Shedu protein SduA C-terminal domain (Telluria group): a nanobody design worked through swap by swap

The target is the Shedu protein SduA C-terminal domain-containing protein from Telluria group, and the binder is a nanobody (VHH).

Target sequence: MIEMIGLKLDLRQAHADLAALDKLLTDNEQLEETGPGGLQEFFTSHPHLLLLMSRAFCPGLLPAAYLPECSVVQEFRADYAVANEDRTKFLFVEFEHAKKDSIFATKAKTKANQSYQWAKTFEHGFSQVVDWYFRLDDYQRTSKIDEHFGAPKIDYVGILVLGRDQFLKKTGLSQRFEWRRKYTVINSQHLHCFTFDELARELRGHYDTLIDLAETV

Starting nanobody, numbered straight along the chain rather than by an antibody scheme: QVQLVESGGGLVQAGDSLRLACAASGITGSIVFMGWFRQAPGKEREYIARITSSSGSAYYADSVKGRYTISRDNAKNTAYLQMNSLKPEDTANYYCAALISIPVGGLLREKKYWGQGTQVTVSS

Modelled complex:
């Protein structure tokens, strides 16, 4: 059974952390994944955002624990995991940097137009989530997965977050990104990709929903 | 110090019942899970049952489902394994395990603990 960090979602703290995320993104056009001031330092110090991600993206997951640098199985690792109390539902998160070349990179000019290819960073993050799904499917019905997660079968969602909306505004890039994530299905599950700006909007929307539900008592 | 102490093992005949208990002591935090593993000589360890302390949600391996029942007494920090209709194939060393949430550095960190095991022998 993996050793996690117990935490219950606190909506007052999540509200403050959403404001901190908005400020981080407003103050910084580009962000590194690691190092001082980087995205992993930020999310590790704001774990209620991780818990809110699980509520937003994992149907029926009531978060009870999280873990930075989580082993998925053997050599594969997620930047973060969030789980329910029963350890039957998991969110696995991969972050890459939030920079101009996070999702697309320029090719050498060969025509009148600038052309773009999928960035190395995007393919790296995408491949990591694919490997998580492969490993989880391979071990899902073994005694080894029961020992690792504490349940014989888990429901899981893997997400990749990278880049910024402003760097997708060039002709066709946002459409290529949307097409890739919309039509990519791995083992009958969608692989979810977001920019950090999209993540912030999704989390605020879900926070507002949770507040509305709490106020209907 | 956190300690898990198993009791209730022994020698029984096929078709008999046994009740194992696992008492946790020295806890400075809260128990997340309590569960049972077994290991027969020359075989891999098998995860057989667990119960959550908060919800009482139980899991059973297919090999024991319908014959074994896990329960808890949160006031005593104790989990019980009722084993019915025992078979010679159930002969094993039975280990209690717990996942316990402990305050460390302002965080509720989960740690695994193991008991030393109790022998169950089912004669034909």
């Amino acid at each position: 059974m993996i050793e996690m960090i117990g935490l219950k979602l606190d909506l007052r703290q999540a509200h403050a952390d959403l404001a901190a995320l908005d400020k981080l993104l407003t103050d910084n056009e580009q962000l590194e994944e690691t190092g001082p001031g980087g995205l992993q330092e930020f999310f590790t110090s704001h774990p209620h955002l991780l818990l809110l991600m699980s509520r937003a993206f994992c149907p029926g997951l009531l978060p009870a624990a999280y873990l930075p640098e989580c082993s998925v199985v053997q050599e594969f690792r997620a930047d973060y995991a969030v789980a329910n109390e029963d350890r039957t539902k998991f969110l696995f998160v991969e972050f890459e940097h939030a920079k101009k070349d996070s999702i697309f990179a320029t090719k050498a000019k060969t025509k009148a137009n600038q052309s773009y290819q999928w960035a190395k960073t995007f393919e790296h993050g995408f491949s990591q989530v694919v490997d998580w799904y492969f490993r989880l499917d391979d071990y899902q019905r073994t005694s080894k997965i029961d020992e690792h997660f504490g349940a014989p079968k888990i429901d899981y969602v893997g997400i990749l977050v990278l880049g910024r909306d402003q760097f997708l505004k060039k002709t066709g890039l946002s459409q290529r990104f949307e097409w890739r994530r919309k039509y990519t299905v791995i083992n009958s599950q969608h692989l979810h990709c977001f920019t950090f700006d999209e993540l912030a909007r999704e989390l605020r929307g879900h926070y507002d929903t949770l507040i509305d539900l709490a106020e209907t008592v | 110090q956190v300690q898990l102490v198993e009791s209730g093992g022994g020698l029984v005949q096929a078709g008999d019942s046994l009740r194992l208990a696992c008492a946790a002591s020295g806890i400075t935090g809260s128990i997340v899970f309590m569960g049972w593993f077994r290991q027969a000589p020359g075989k891999e360890r098998e995860y057989i049952a667990r119960i959550t302390s908060s919800s009482g949600s139980a899991y059973y391996a297919d090999s024991v489902k319908g014959r074994y029942t896990i329960s808890r007494d949160n006031a005593k920090n104790t989990a019980y394994l009722q084993m019915n209709s025992l078979k010679p194939e159930d002969t094993a060393n039975y280990y209690c395990a717990a996942l316990i949430s402990i305050p460390v550095g302002g965080l509720l960190r989960e740690k695994k603990y193991w008991g030393q095991g109790t022998q169950v022998t089912v004669s034909s």

Nothing here has been measured in a lab: the structures are computed models, and each swap is judged by how confidently a structure prediction model scores the resulting interface.

The first round makes three swaps together: F33I in CDR1, S53M in CDR2 and K112Q in CDR3. The triple is a better predicted binder than the start, so all three are carried forward. F33 packs against target M1, D86 and R87; the smaller I33 keeps M1 and R87 but gives up D86. Position 53 has no steady contact with the target as S or as M. At 112, the side chain hydrogen-bonds to the backbone of target M1 before and after, and the binder's own backbone keeps its hydrogen bond to target E3. What changes is the packing, which moves from E3 to M1. Q is uncharged and still polar, which may suit this spot, but the three swaps can't be separated.

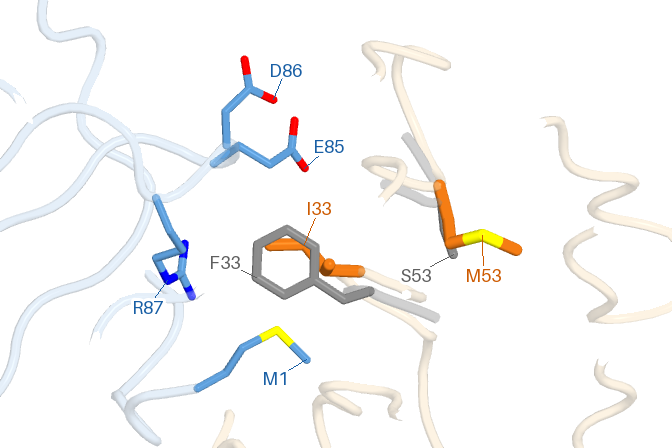
Close-up of F33I and S53M, with the old side chains in gray, the new ones in orange and target residues M1, E85, D86 and R87 in blue. Dashes in these pictures mark polar contacts in a single prediction; a bond that most other predictions lack is treated as absent in the text.

Next come three CDR2 swaps on the working design: R50Y, S54K and Y59R. The result is a far poorer predicted binder, and the working design stays as it was. Before the change, R50 hydrogen-bonds to the backbone of target D86 and G150 and packs on G150, S54 hydrogen-bonds to target E85, and Y59 packs on target T88. Afterwards the model can't place the binder dependably, so there are no new contacts worth reading. Losing the long, polar R50 side chain probably hurts, though the round can't show which swap does the damage.

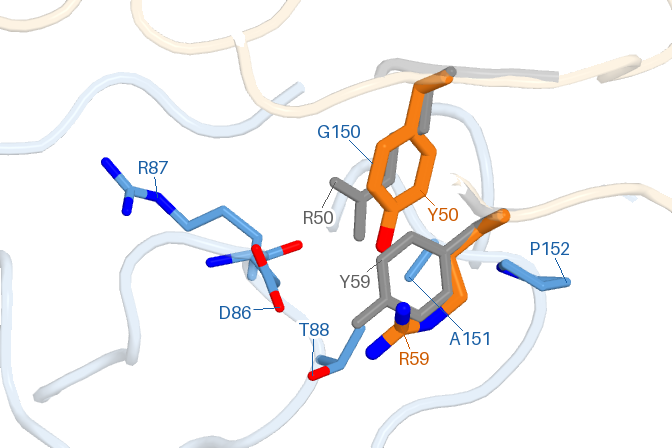
R50Y and Y59R laid onto the earlier design's pose, with target residues D86, R87, T88, G150, A151 and P152.

Now Y59F in CDR2 goes in with L108P and R109K in CDR3. Together they make a poorer predicted binder, and none is kept. F59 still packs on target T88 and adds D86, while P108 keeps both the packing on target G6 and the backbone-to-backbone hydrogen bond there. K109, like R109, only grazes target M4 and I5. On paper almost nothing is lost, so the contacts don't explain the drop.

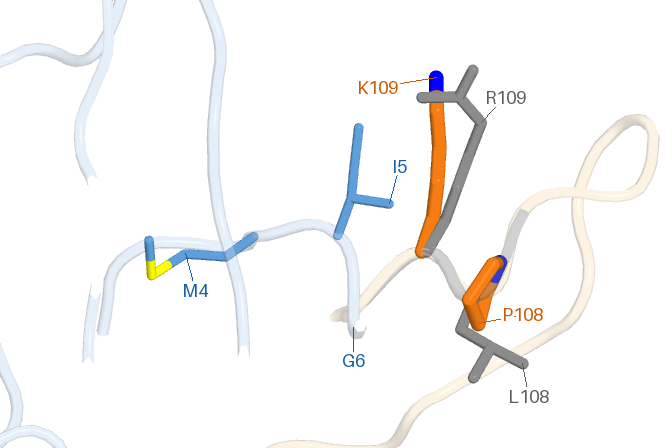
Close-up of L108P and R109K beside target residues M4, I5 and G6.

The following round combines S54T and Y59G in CDR2 with L108F in CDR3. This is a far poorer predicted binder, so the working design doesn't change. T54 packs on target E85 but no longer hydrogen-bonds to it, and G59, with no side chain to offer, loses T88 and comes only loosely near target D146. F108 holds on to G6 just as L108 does. The neighbors rearrange too: binder R50 trades its hydrogen bond to the D86 backbone for a salt bridge with target D146, binder Y47 picks up packing on target S143 and E147, and binder T52 loses its contacts with E85 and D86. The likeliest reading is that CDR2 loses its grip on the E85–D86 stretch, without saying which swap starts it.

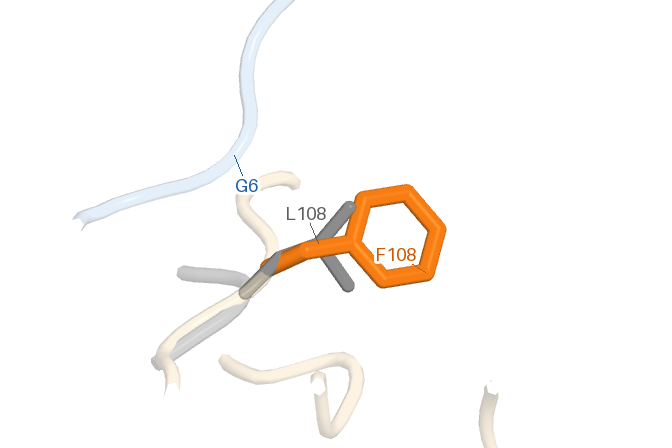
Close-up of L108F beside target residue G6.

Another triple follows: V32T in CDR1, S54F in CDR2 and L107A in CDR3. It, too, is a far poorer predicted binder and is dropped. In the working design V32 sits loosely near target E85 and R87, S54 hydrogen-bonds to E85, and L107 packs on target I5. With the swaps in, the predicted placement of the binder can't be trusted. F can't replace the hydrogen bond S54 makes, and A offers I5 less greasy surface than L, so either could contribute.

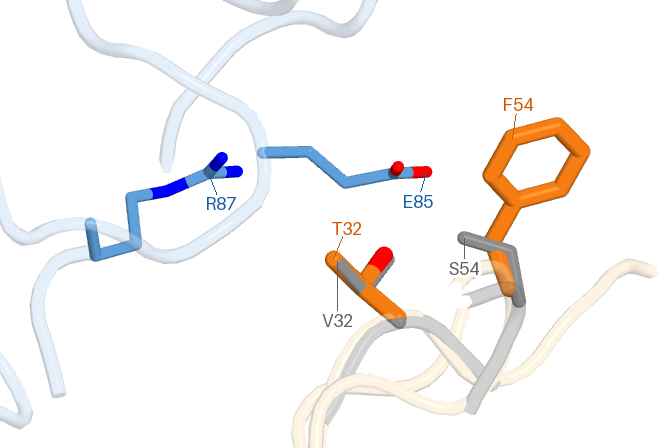
V32T and S54F laid onto the earlier design's pose, with target residues E85 and R87.

A single swap is easier to read, and here it is T52Y in CDR2. It gives a poorer predicted binder, so T52 stays. This happens even though Y52 touches more of the target: it packs on E85, D86 and R87 and hydrogen-bonds to the backbone of D86 and G150, where T52 packs on E85 and hydrogen-bonds to D86. The costs appear elsewhere. Binder R50 loses its hydrogen bond to the D86 backbone while gaining a salt bridge with target D146, binder L99 loses its packing on target E3, and Q112 loses its hydrogen bond to the M1 backbone. Perhaps the bulkier ring gets its contacts by disturbing its neighbors.

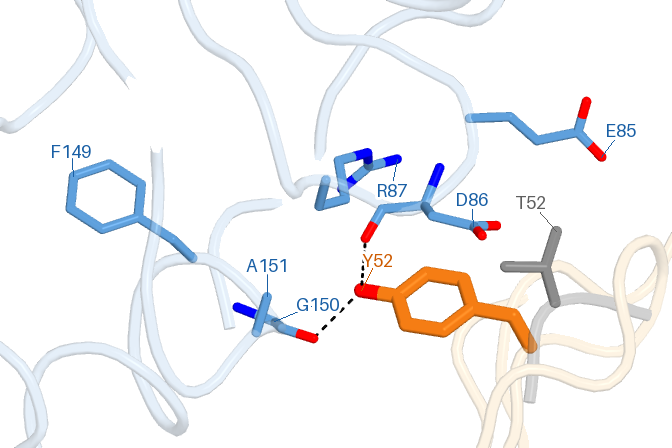
Close-up of T52Y with target residues E85, D86, R87, F149, G150 and A151.

Still in CDR2, the next swap is S57N. It is a better predicted binder, and N57 joins the working design. S57 only skims target D86, whereas N57 hydrogen-bonds to it, and binder R50 gains packing on target A151. N is longer than S and still polar, which probably lets it reach D86 more securely.

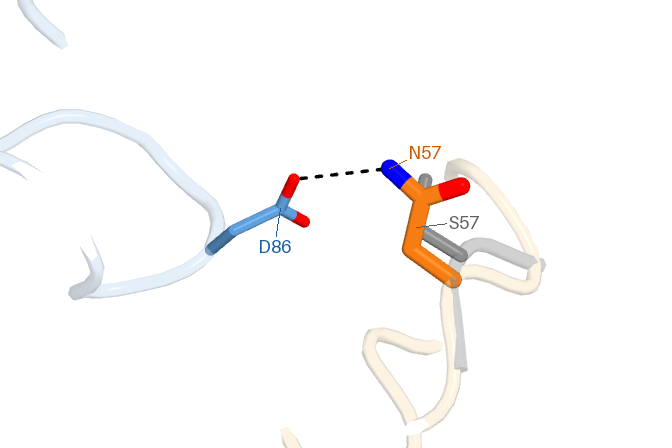
Close-up of S57N beside target residue D86.

That same position changes again, N57K, alongside A97T and E110R in CDR3. The trio is a far poorer predicted binder and goes no further. N57 has its hydrogen bond to D86, and A97 lies loosely near target M1. E110 does much more: its side chain forms a salt bridge with target R87 and hydrogen-bonds to the backbone of M4, it packs on E3 and M4, and its backbone pairs with that of M4. None of this survives in a dependable pose. Putting a positive R where E110 faces the positive R87 looks like a plausible problem, but three swaps moved at once.

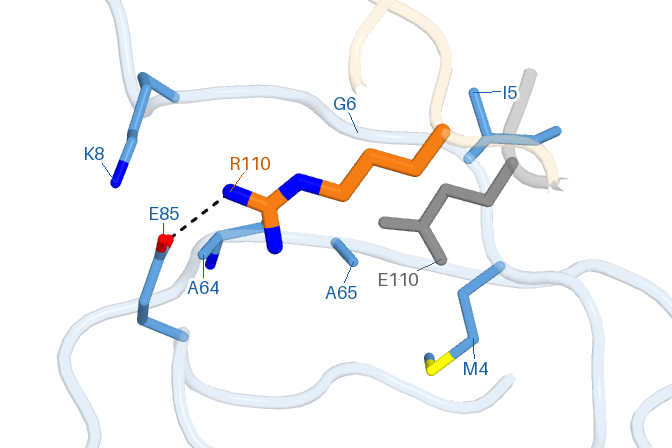
Close-up of E110R with target residues M4, I5, G6, K8, A64, A65 and E85.

Back to position 52, this time with T52I. As a predicted binder it is about the same as the working design, so it isn't adopted. I52 keeps the packing on target E85 and D86 but loses the hydrogen bond to D86, and two contacts fade nearby: binder I33 with R87 and binder L99 with M1. The retained packing may make up for much of that loss.

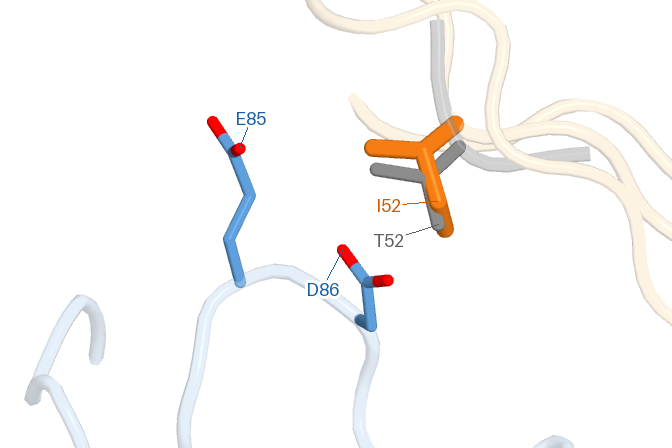
Close-up of T52I beside target residues E85 and D86.

E110I then tests position 110 by itself. It is a far poorer predicted binder, and E110 is kept. I110 still pairs backbone to backbone with target M4 and packs on G6, but the salt bridge with R87, the side-chain hydrogen bond to the M4 backbone and the packing on E3 and M4 are gone. The whole pose shifts, and binder L99 lets go of E3. An uncharged, greasy side chain can't pair with R87, which likely accounts for much of the fall.

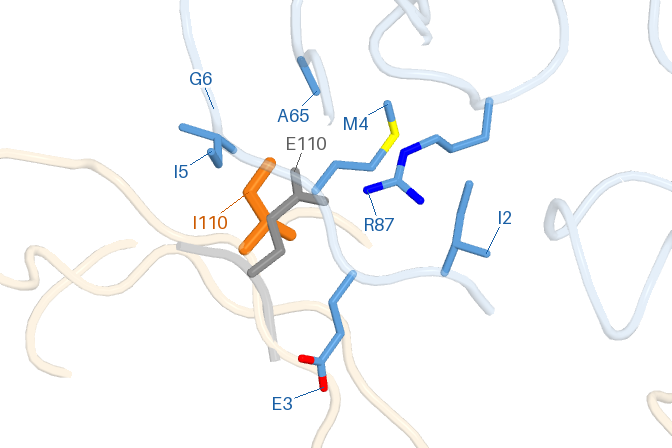
Close-up of E110I with target residues I2, E3, M4, I5, G6, A65 and R87.

E110R now gets a round of its own. Alone, it is again a far poorer predicted binder, and the working design stands. The same E110 contacts are at stake, and the model finds no placement it can stand behind. So this one swap is enough to cause a collapse like that of the earlier trio, whatever N57K and A97T add. Both I and R remove the negative charge that pairs with R87, and R probably adds repulsion.

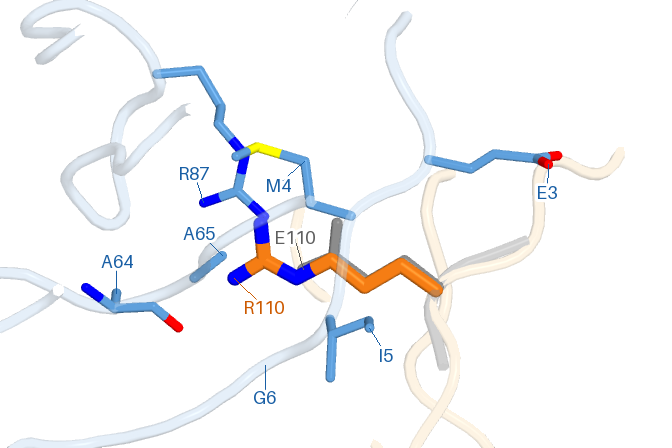
E110R laid onto the earlier design's pose, with target residues E3, M4, I5, G6, A64, A65 and R87.

S55H returns to CDR2. It is a poorer predicted binder, and S55 remains. S55 only brushes target D86, while H55 gains a hydrogen bond to E85. Against that, binder T52 loses both its packing on E85 and its hydrogen bond to D86, and binder I33 loses R87. The larger H may be crowding T52 out of its place.

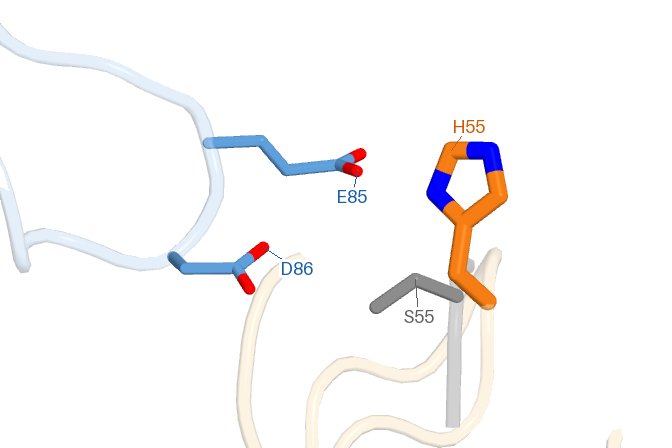
Close-up of S55H beside target residues E85 and D86.

In CDR3, L108R swaps a greasy side chain for a long charged one. The outcome is about the same predicted binder, so L108 stays by default. Both residues pack on target G6 and keep the backbone-to-backbone hydrogen bond with it. That bond doesn't depend on the side chain, which may be why the change is tolerated.

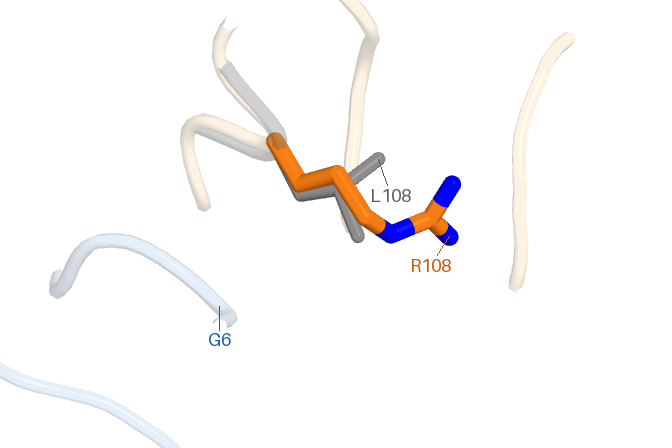
Close-up of L108R beside target residue G6.

Three swaps arrive together next: S55P in CDR2, with R109N and K111R in CDR3. This is a far poorer predicted binder, and all three are left out. None of the original residues does much directly: S55 is loosely near D86, R109 near M4 and I5, and K111 near E3. Even so, the predicted pose becomes unreliable. P stiffens a backbone, which might disturb CDR2, but the round can't single it out.

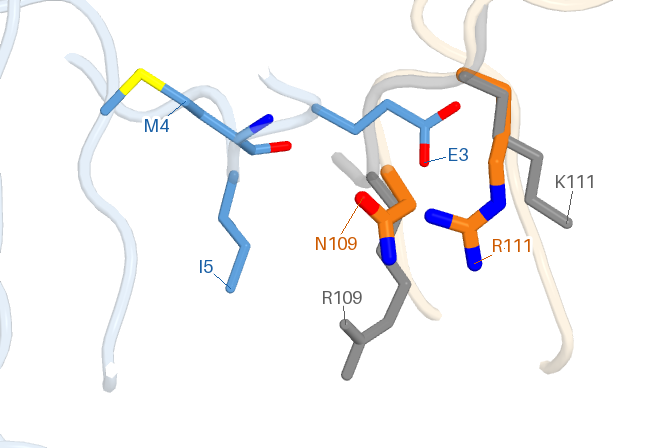
R109N and K111R laid onto the earlier design's pose, with target residues E3, M4 and I5.

V32I, in CDR1, adds a little greasy bulk. It is about the same predicted binder as the working design and isn't carried forward. V32 and I32 both sit only lightly against target E85 and R87, so a small change in size has little to act on.

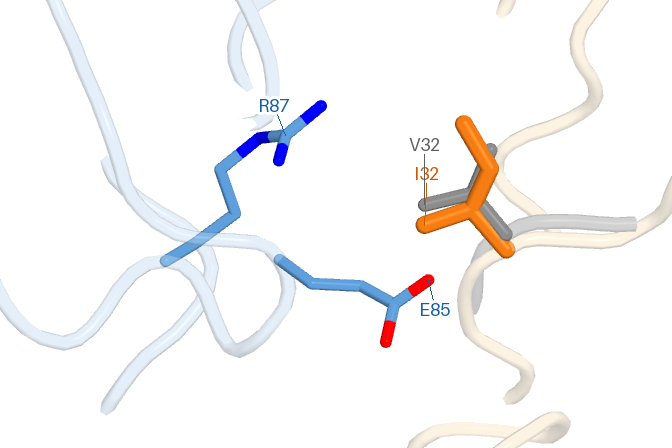
Close-up of V32I beside target residues E85 and R87.

The best design overall is therefore the one carrying F33I, S53M, K112Q and S57N, and it is a far better predicted binder than the starting nanobody.

Best design sequence: QVQLVESGGGLVQAGDSLRLACAASGITGSIVIMGWFRQAPGKEREYIARITMSSGNAYYADSVKGRYTISRDNAKNTAYLQMNSLKPEDTANYYCAALISIPVGGLLREKQYWGQGTQVTVSS

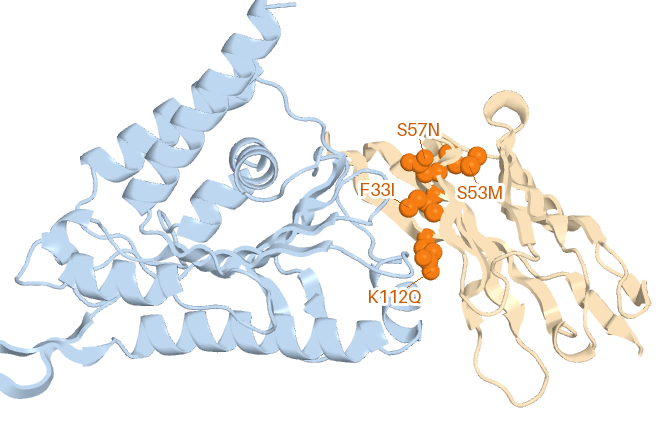
The whole complex, with the target in pale blue, the binder in pale orange and the side chains that differ from the start as orange spheres.

So what does this target want from a binder? The predictions favor a nanobody that grips two stretches at once: the first residues of the target, M1 to G6, and the loop from E85 to T88, with G150 and A151 adding support.

The clearest lesson is at 110. Keep E there, because it pairs with target R87 and holds the M4 backbone; I and R, each tried alone, are both far worse in prediction. At 57, N is favored over S for its hydrogen bond to D86, while K was only tried alongside the damaging E110R, so it remains unjudged. At 52, T or the similarly compact I will do, but the large Y is disfavored. Small S suits 55 better than H.

Other positions carry more doubt. R50, S54, Y59 and L107 all make useful-looking contacts, with the D86 and G150 backbone, E85, the D86–T88 stretch and I5 respectively. Replacing them went badly only in combinations, so keeping them is the cautious choice rather than a proven need. I33 and Q112 both contact M1 and came in with a better design, but their separate shares are unknown, as is that of M53, which touches nothing steadily.

Positions 32 and 108 look forgiving: V or I at 32, and L or R at 108, come out about equal. The main things to avoid are losing the negative charge opposite R87, and adding bulk in CDR2 that wins a new contact while its neighbors lose theirs.